Substitutions in a minibinder against an EnvC family protein

The target is a murein hydrolase activator of the EnvC family from an unclassified Frigoribacterium, possibly a single domain of the protein.

Target sequence: MWAWPVASPHPVVRPFVGPPNPWSPGHRGIDVGTTEGSVVTAPDDGVVHFAGVVVDRPVLSIAHSGGVLSSFEPVVADVSKGDVVTRGQTVGVLVPGHCSDRPCLHVGARIDGEYVSPLLFLGGMEPSVLLPTRPR

Starting minibinder: QDPEITFEEAKALFRRHASPKFERALRRYARRHGAPDTPEGLVQLFAIAYKDDALMLREIAQMAQ

A model of the two together, with the target as the first chain:
């Protein structure tokens, strides 16, 4: 289970939309509404996978256990590739450039290289209560 | 979510940032995944990745070796 990478309130302003093909349009994460200059914190224990600028956008990515990768943009990291981080640790600061109408953070998640909704890890659902309890 | 980058904007960004080595890596990626590998198709793939997951572009670049 992940901690939210920005402080409450953190509404999801754009949902995950899995692309039909690796090269097709979609939304490979969620956009989380927040405030200007929000502190970004690690969602779980891990090792920094990447921290730097891709093209002109600062990107942070953290490798977690179980083949899980988190990604955050646009974030200027306070950490470097190879650094060990703990759940809730400050790892960087949100900068402008993603959502046009409000400050937002793009949060991505992958399991073994496959894109999944970050809400899989960020949900507040109790497995025994909120799992599909429908007989299956 | 944000205004979609235009083709001409993507082309300019691609020309500014894509080395010949990166372009070869992007073409290899396109061929491996059945994506269009025409000049226009590569710009489109770049634009999609840049807009939606810039980390993907770094990963593609690393495949070039």
């Amino acid at each position: 289970m992940w901690a939210w990478p920005v402080a409450s309130p953190h509404p999801v302003v754009r949902p995950f939309v899995g692309p039909p093909n690796p090269w097709s349009p979609g939304h490979r994460g969620i956009d989380v509404g927040t405030t200007e200059g929000s502190v970004v914190t690690a969602p779980d224990d891990g090792v920094v996978h990447f921290a730097g600028v891709v093209v002109d956008r600062p990107v942070l990515s953290i490798a977690h256990s179980g083949g899980v990768l988190s990604s955050f943009e646009p974030v200027v990291a306070d950490v470097s590739k190879g650094d060990v981080v703990t759940r809730g640790q400050t790892v960087g600061v949100l900068v402008p450039g993603h959502c046009s109408d409000r400050p937002c953070l793009h949060v991505g998640a992958r399991i073994d290289g496959e894109y999944v909704s970050p809400l899989l890890f960020l949900g507040g659902m109790e497995p025994s209560v909120l799992l599909p309890t429908r007989p299956r | 979510q944000d205004p979609e980058i235009t083709f001409e904007e993507a082309k300019a960004l691609f020309r500014r940032h894509a080395s010949p080595k990166f372009e070869r890596a992007l073409r290899r990626y396109a061929r491996r995944h059945g994506a269009p590998d025409t000049p226009e198709g590569l710009v489109q793939l770049f634009a999609i990745a840049y807009k939606d997951d810039a980390l993907m572009l770094r990963e593609i670049a690393q495949m070039a070796q």

All the structures and outcomes that follow are computed predictions, and none has been tested at the bench.

Trial 1. We begin with A35R/E59V, which is strongly disfavored by the calculation. In the starting binder, A35 sits in a loop against the target's W23, and E59, in helix 4, forms a salt bridge with the target's R110. The variant cannot be placed reliably on the target, so we have no new contacts to read and cannot divide the blame. The starting sequence remains the working design.

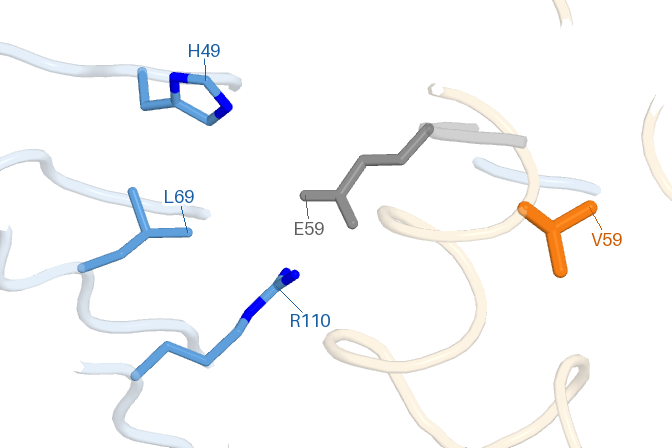
E59V near target H49, L69 and R110, with the variant laid onto the earlier pose, the old side chain gray, the new one orange and target residues blue. Here and below, any dashes link polar atoms that lie close in one sampled model; the text counts only contacts that most of the models share.

Trial 2. Next comes L55F, which is predicted to be beneficial. In helix 4 of the binder, leucine touches the target's F50 and V59. Phenylalanine keeps those contacts and reaches H49, S61, L69, S71 and R110 as well, while its backbone hydrogen-bonds to the target's E73. The larger ring probably fills a surface on the target's strands that leucine only partly covers. Binder D53 also gains a hydrogen bond to target H106. We carry L55F into the working design.

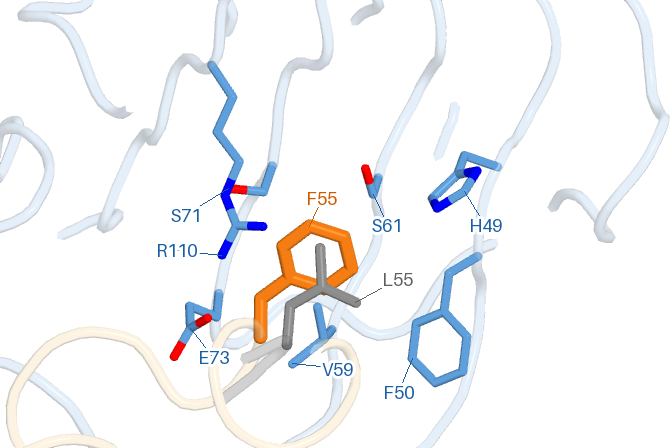
L55F with target H49, F50, V59, S61, S71, E73 and R110.

Trial 3. With Y50K/R58M/E59R, the binder is predicted to bind more weakly. Y50, in helix 3, lies against the target's V55, D56 and R57. Lysine makes a salt bridge to D56, but brings a positive charge close to R57. Methionine at 58 gives up arginine's hydrogen bond to target H49, and arginine at 59 replaces the salt bridge to target R110 with a meeting of like charges. Repulsion is a plausible cause, though any of the three could contribute, and we keep none.

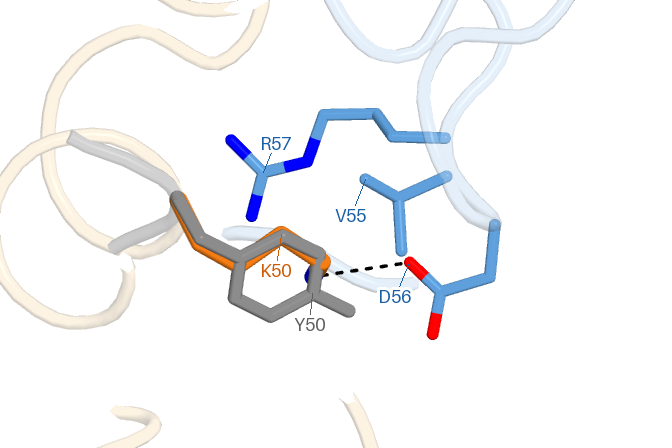
Y50K with target V55, D56 and R57.

Trial 4. E59V, now on its own, is predicted to be neutral. The salt bridge disappears and valine only grazes the target's R110, so that ion pair seems to be worth little. This turns suspicion in trial 1 toward A35R or the combination, although the binder then still had leucine at 55. The working design keeps E59.

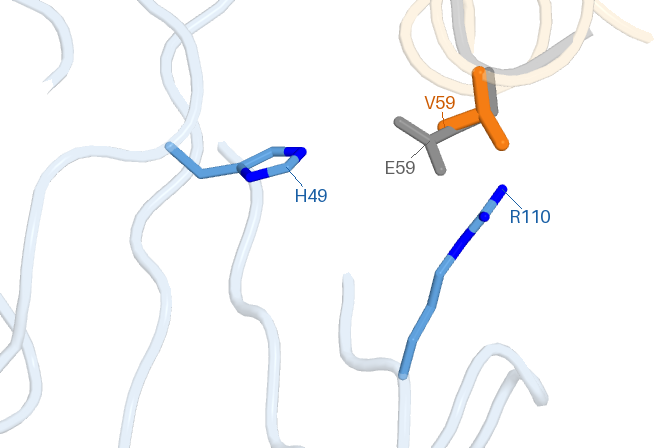
E59V with target H49 and R110.

Trial 5. F55E is computed to be unfavorable. Glutamate finds polar partners on the target, a hydrogen bond to S61 and a salt bridge to R110, but loses the ring's contacts with H49, F50 and L69. The binder's D53 also loses its own salt bridge to R110. Broad nonpolar coverage apparently matters more here than the new polar bonds, and F55 stays.

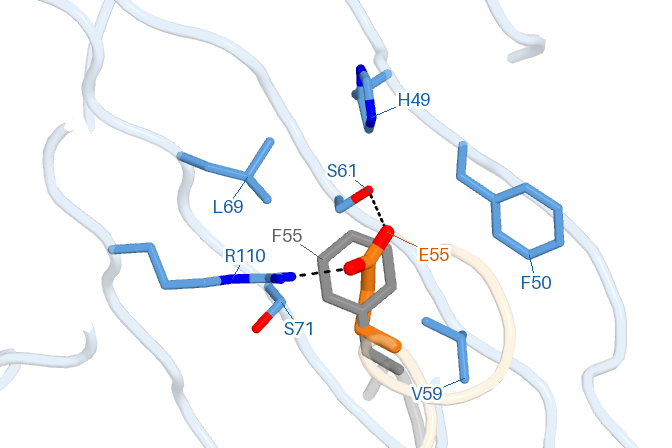
F55E with target H49, F50, V59, S61, L69, S71 and R110.

Trial 6. A54I leaves the binder less likely to bind, by the model. Alanine, early in helix 4, rests against the target's V54 and R57, with its backbone hydrogen-bonded to E73. Isoleucine keeps all this and adds contact with target V55 and E73, but the neighboring binder F55 loses its backbone bond to E73. We can infer a tight space, where a branched side chain nudges the helix out of position. We keep alanine.

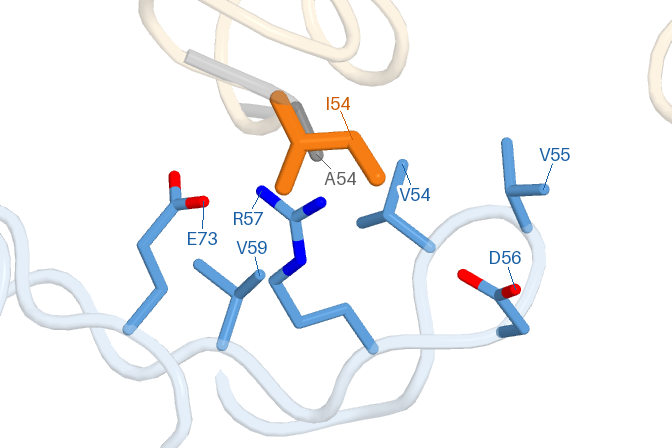
A54I with target V54, V55, D56, R57, V59 and E73.

Trial 7. For P36I, the predicted effect is neutral. The binder's loop proline leans on the target's W23, whereas isoleucine makes no lasting contact with the target. That particular contact looks dispensable, but with nothing gained, the working design retains proline.

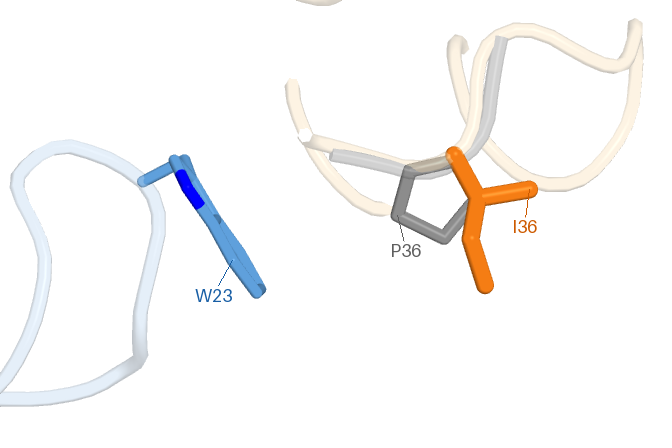
P36I with target W23.

Trial 8. D52F/R58E is predicted to be strongly deleterious. D52, at the end of helix 3, has a salt bridge to the target's R28, a hydrogen bond to that residue's backbone, and a bond from its own backbone to target H106. Phenylalanine loses them all and touches only target P25. Glutamate at 58 pairs with target R110, while binder D53 switches from R110 to R28. Disruption of the polar network around D52 is a likely cause, but the two substitutions are not separated. Both are dropped.

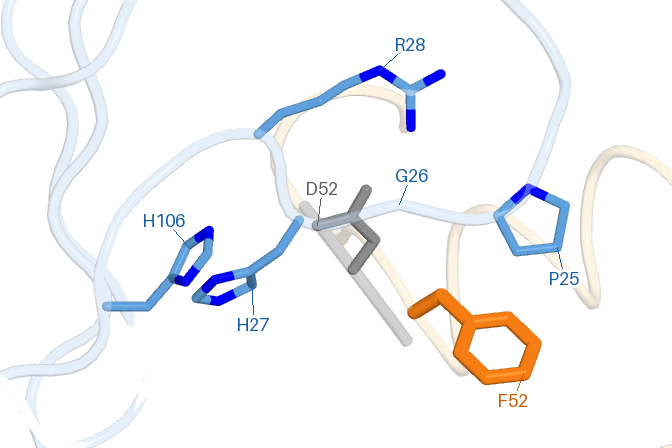
D52F with target P25, G26, H27, R28 and H106.

Trial 9. The single substitution Y50Q is predicted to bind much more weakly. Like tyrosine, glutamine hydrogen-bonds to the target's D56 and keeps the backbone bond to R57. What goes missing is the ring's packing against target V55, D56 and R57, along with some polar contacts elsewhere. The hydrogen bonds are evidently not enough, which suggests that the aromatic surface helps seat the binder. Y50 stays.

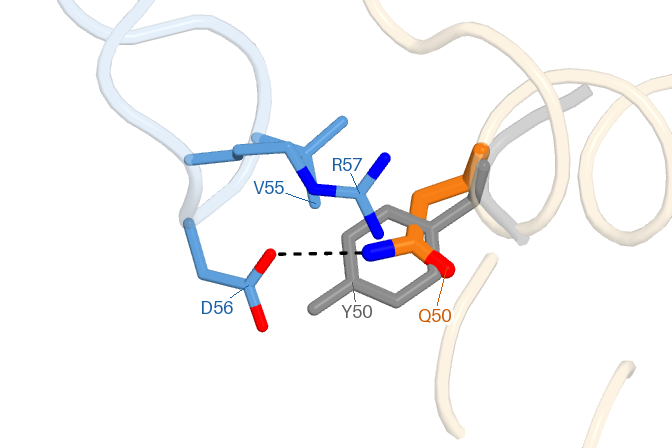
Y50Q with target V55, D56 and R57.

Trial 10. The calculation disfavors P36W. Tryptophan fails to keep proline's contact with the target's W23, but so did isoleucine, at no apparent cost. The contacts therefore do not explain the difference, though a large ring may be awkward in this binder loop. The working design is unchanged.

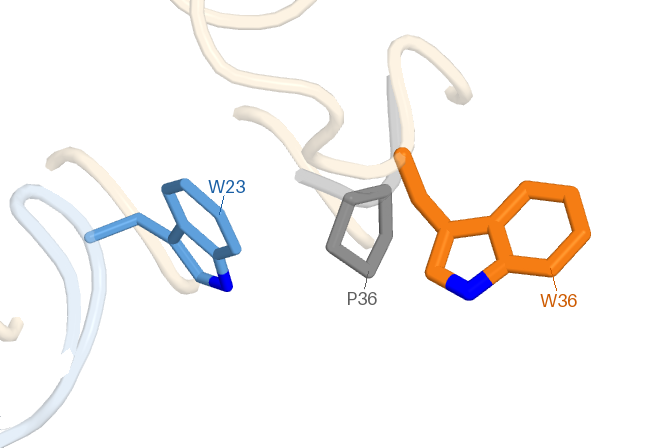
P36W with target W23.

Trial 11. A54Y/R58N is computed to be highly unfavorable. Before the change, binder A54 fits against target V54 and R57, and binder R58 touches target F50 and V54 and hydrogen-bonds to H49. Afterward, the model finds no dependable arrangement for the complex. Crowding at 54 would agree with the isoleucine result, but asparagine at 58 may contribute too. We take neither.

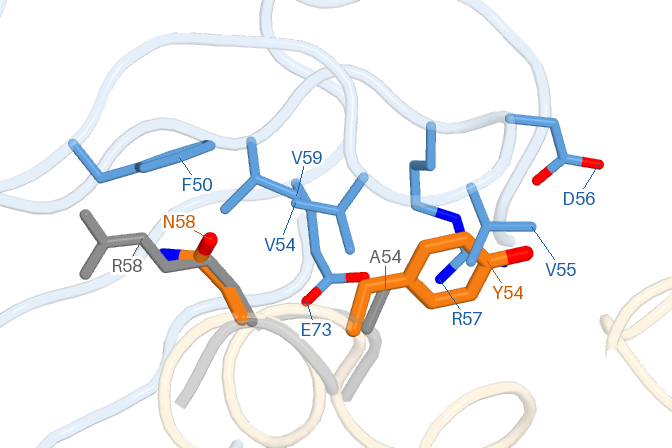
A54Y/R58N with target F50, V54, V55, D56, R57, V59 and E73.

Trial 12. P3R/R58Y is favored by the calculation. Proline at 3 has no consistent contact, and arginine there just brushes the target's loop at G97, H98 and S100. Tyrosine at 58 still lies against target F50 and V54. It loses the hydrogen bond to H49, but also removes a positive charge from beside the target's K81. An uncharged ring plausibly suits this nonpolar patch, though either substitution could account for the gain. Both enter the working design.

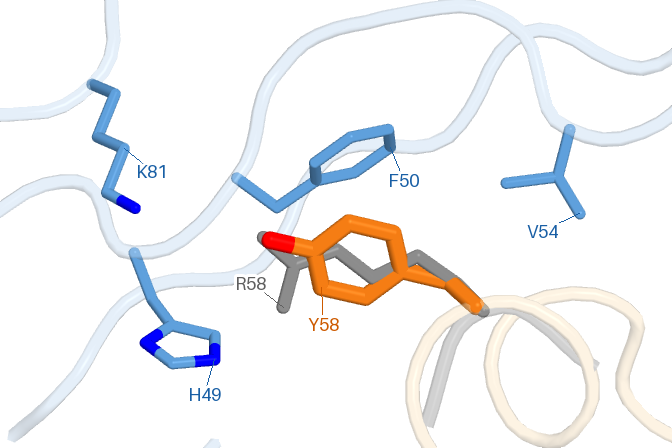
R58Y with target H49, F50, V54 and K81.

Trial 13. With Q1L/R3K/E59M, the design is predicted to bind more tightly. Q1 only skims the target's loop from H98 to D101, whereas L1 rests against target R57 and H98 and makes backbone hydrogen bonds to R14 and H98. Lysine at 3 has no lasting contact, but binder D2 now engages target H98, C99 and S100. Methionine at 59 trades the salt bridge for nonpolar contact with target L69, while still touching R110. The gain may come from the anchored N-terminus, from helix 4, or from both, and all three substitutions are carried forward.

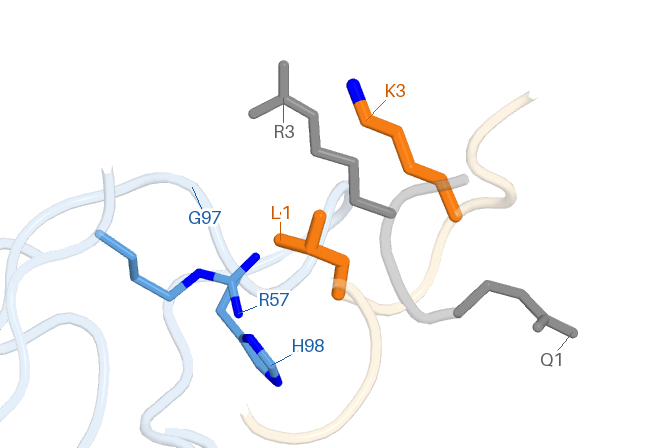
Q1L/R3K with target R57, G97 and H98, the old binder laid onto the new pose.

Trial 14. G34R/Y50R is far less likely to bind, by the model. Binder position 34 only grazes target W23, whether it is glycine or arginine. Arginine at 50 forms a salt bridge with target D56 but loses tyrosine's packing, and binder L1 loses its backbone bonds to the target. This echoes Y50Q, although replacing a flexible loop glycine could carry a cost of its own. Both are set aside.

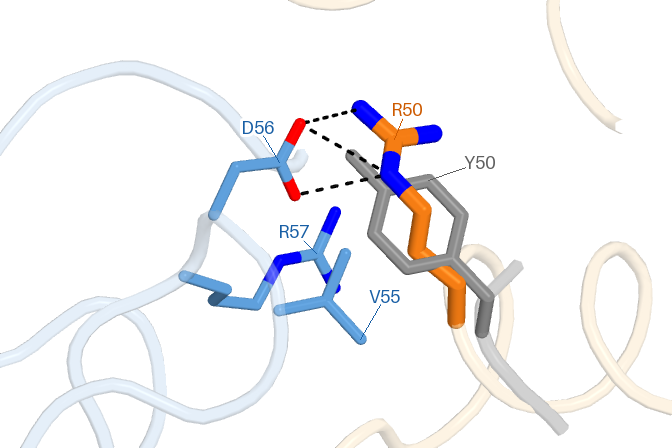
Y50R with target V55, D56 and R57.

Trial 15. The calculation strongly disfavors P36Y/M56K. Tyrosine at 36 loses the contact with target W23, as the other replacements did. M56, in helix 4, lies against the target's R28, and lysine puts a like charge beside that arginine, despite gaining a hydrogen bond to the backbone of target P22. Binder L1 again loses its backbone bonds. Repulsion at 56 and bulk at 36 are both possible causes, and neither substitution is kept.

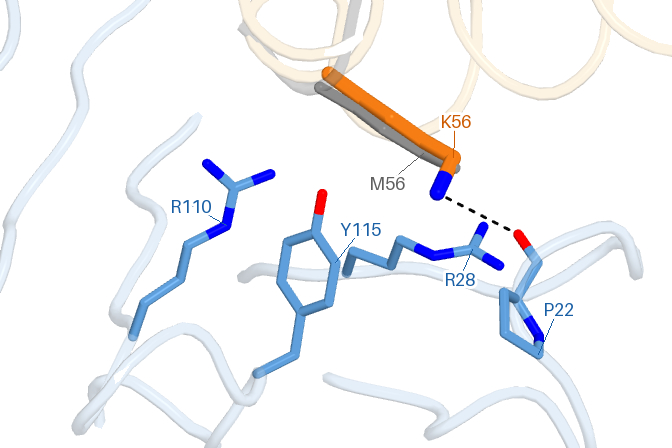
M56K with target P22, R28, R110 and Y115.

Trial 16. For D2N/L13F, the prediction is much weaker binding. Binder D2 hydrogen-bonds to the target's H98 and S100, whereas asparagine merely brushes target R14, and L1 loses its hold too. This happens even though asparagine removes a like charge near target D101. In helix 1, phenylalanine at 13 makes firmer contact with target V55 than leucine does. Release of the N-terminus may explain the result, but either substitution might trigger it. We keep D2 and L13.

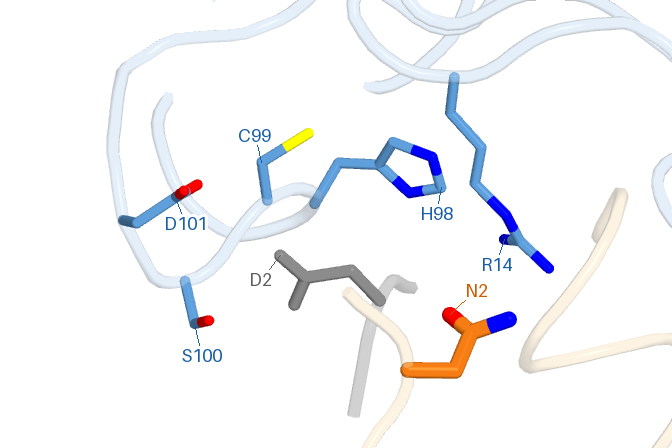
D2N with target R14, H98, C99, S100 and D101.

Trial 17. H33R/L57F is predicted to be markedly deleterious. H33, in helix 2, touches target P22 and makes a backbone hydrogen bond to W23. Arginine touches both but lacks that bond. In helix 4, phenylalanine at 57 presses against target V54 and V55, which leucine scarcely reaches. Meanwhile, binder D52 and D53 both lose their hydrogen bonds to target H106, so one or both substitutions may displace the center of the interface. The working design stands.

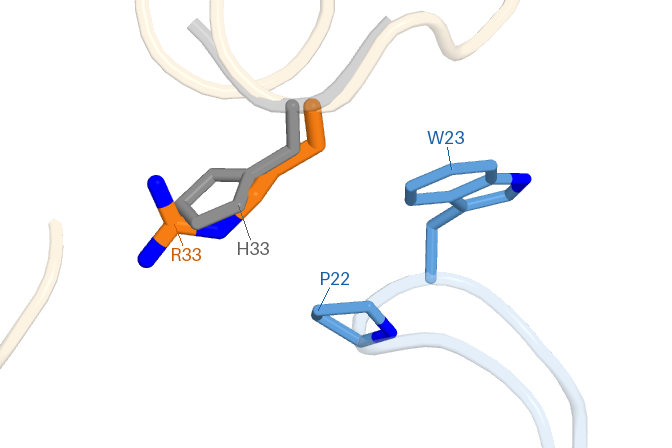
H33R with target P22 and W23.

Trial 18. D53L/L57V is computed to be unfavorable. D53, in the loop between helices 3 and 4, hydrogen-bonds to the target's H106 and Y115. Leucine touches target R28 and H106 and removes a like charge near E73, but cannot make those bonds, and binder D52 loses its backbone bond to H106. Valine at 57 touches target V54. The lost polar bonds seem the likelier cause, though the pair is not separated, and we keep neither.

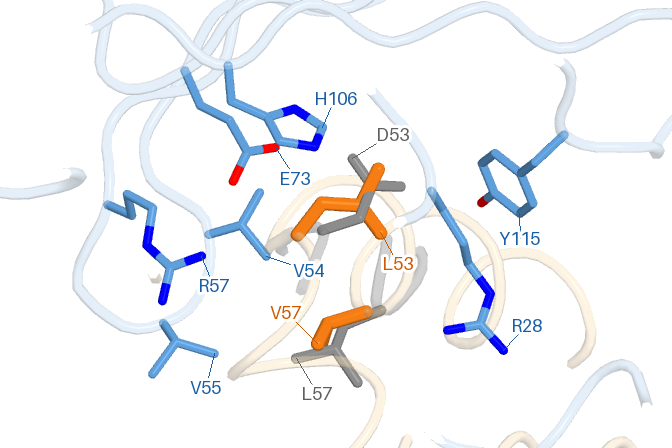
D53L/L57V with target R28, V54, V55, R57, E73, H106 and Y115.

The best design overall is the one from trial 13, which differs from the start by Q1L/P3K/L55F/R58Y/E59M. It is strongly favored over the starting binder by the calculation, and its interface is modelled with confidence.

Final sequence: LDKEITFEEAKALFRRHASPKFERALRRYARRHGAPDTPEGLVQLFAIAYKDDAFMLYMIAQMAQ

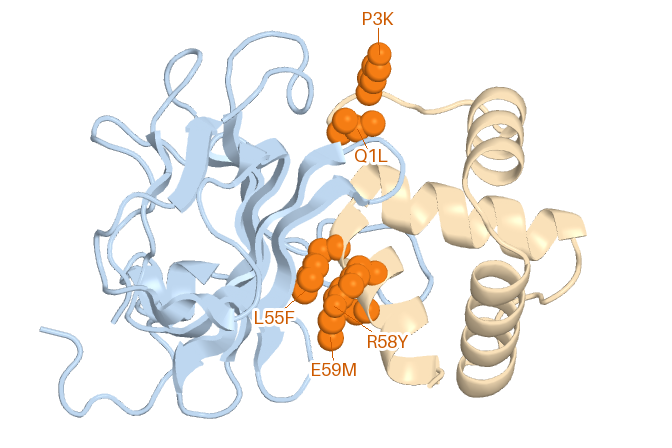
The whole final complex, with the target pale blue, the binder pale orange and the side chains that differ from the start as orange spheres.

So what does this target want from a binder? The predictions favor an interface carried by the end of helix 3 and the start of helix 4. The clearest evidence comes from single substitutions, which favor tyrosine at binder position 50, against target V55, D56 and R57; a small residue at 54, where the backbone approaches target E73; and phenylalanine at 55, spread over the target's strands around V59, S61 and L69.

The combined substitutions give more tentative advice. They favor keeping the binder's aspartates at 52 and 53, facing target R28, H106 and Y115, and using uncharged side chains, M56, Y58 and M59, along helix 4. They also favor L1 and D2, which hold the binder's N-terminus against the target's loop around H98.

The predictions argue against trading the rings at 50 and 55 for the polar or charged side chains tried here, even when a salt bridge results. They also disfavor bulk at 54, large aromatics at 36 and, less certainly, positive charges beside the target's R28, R57 and R110.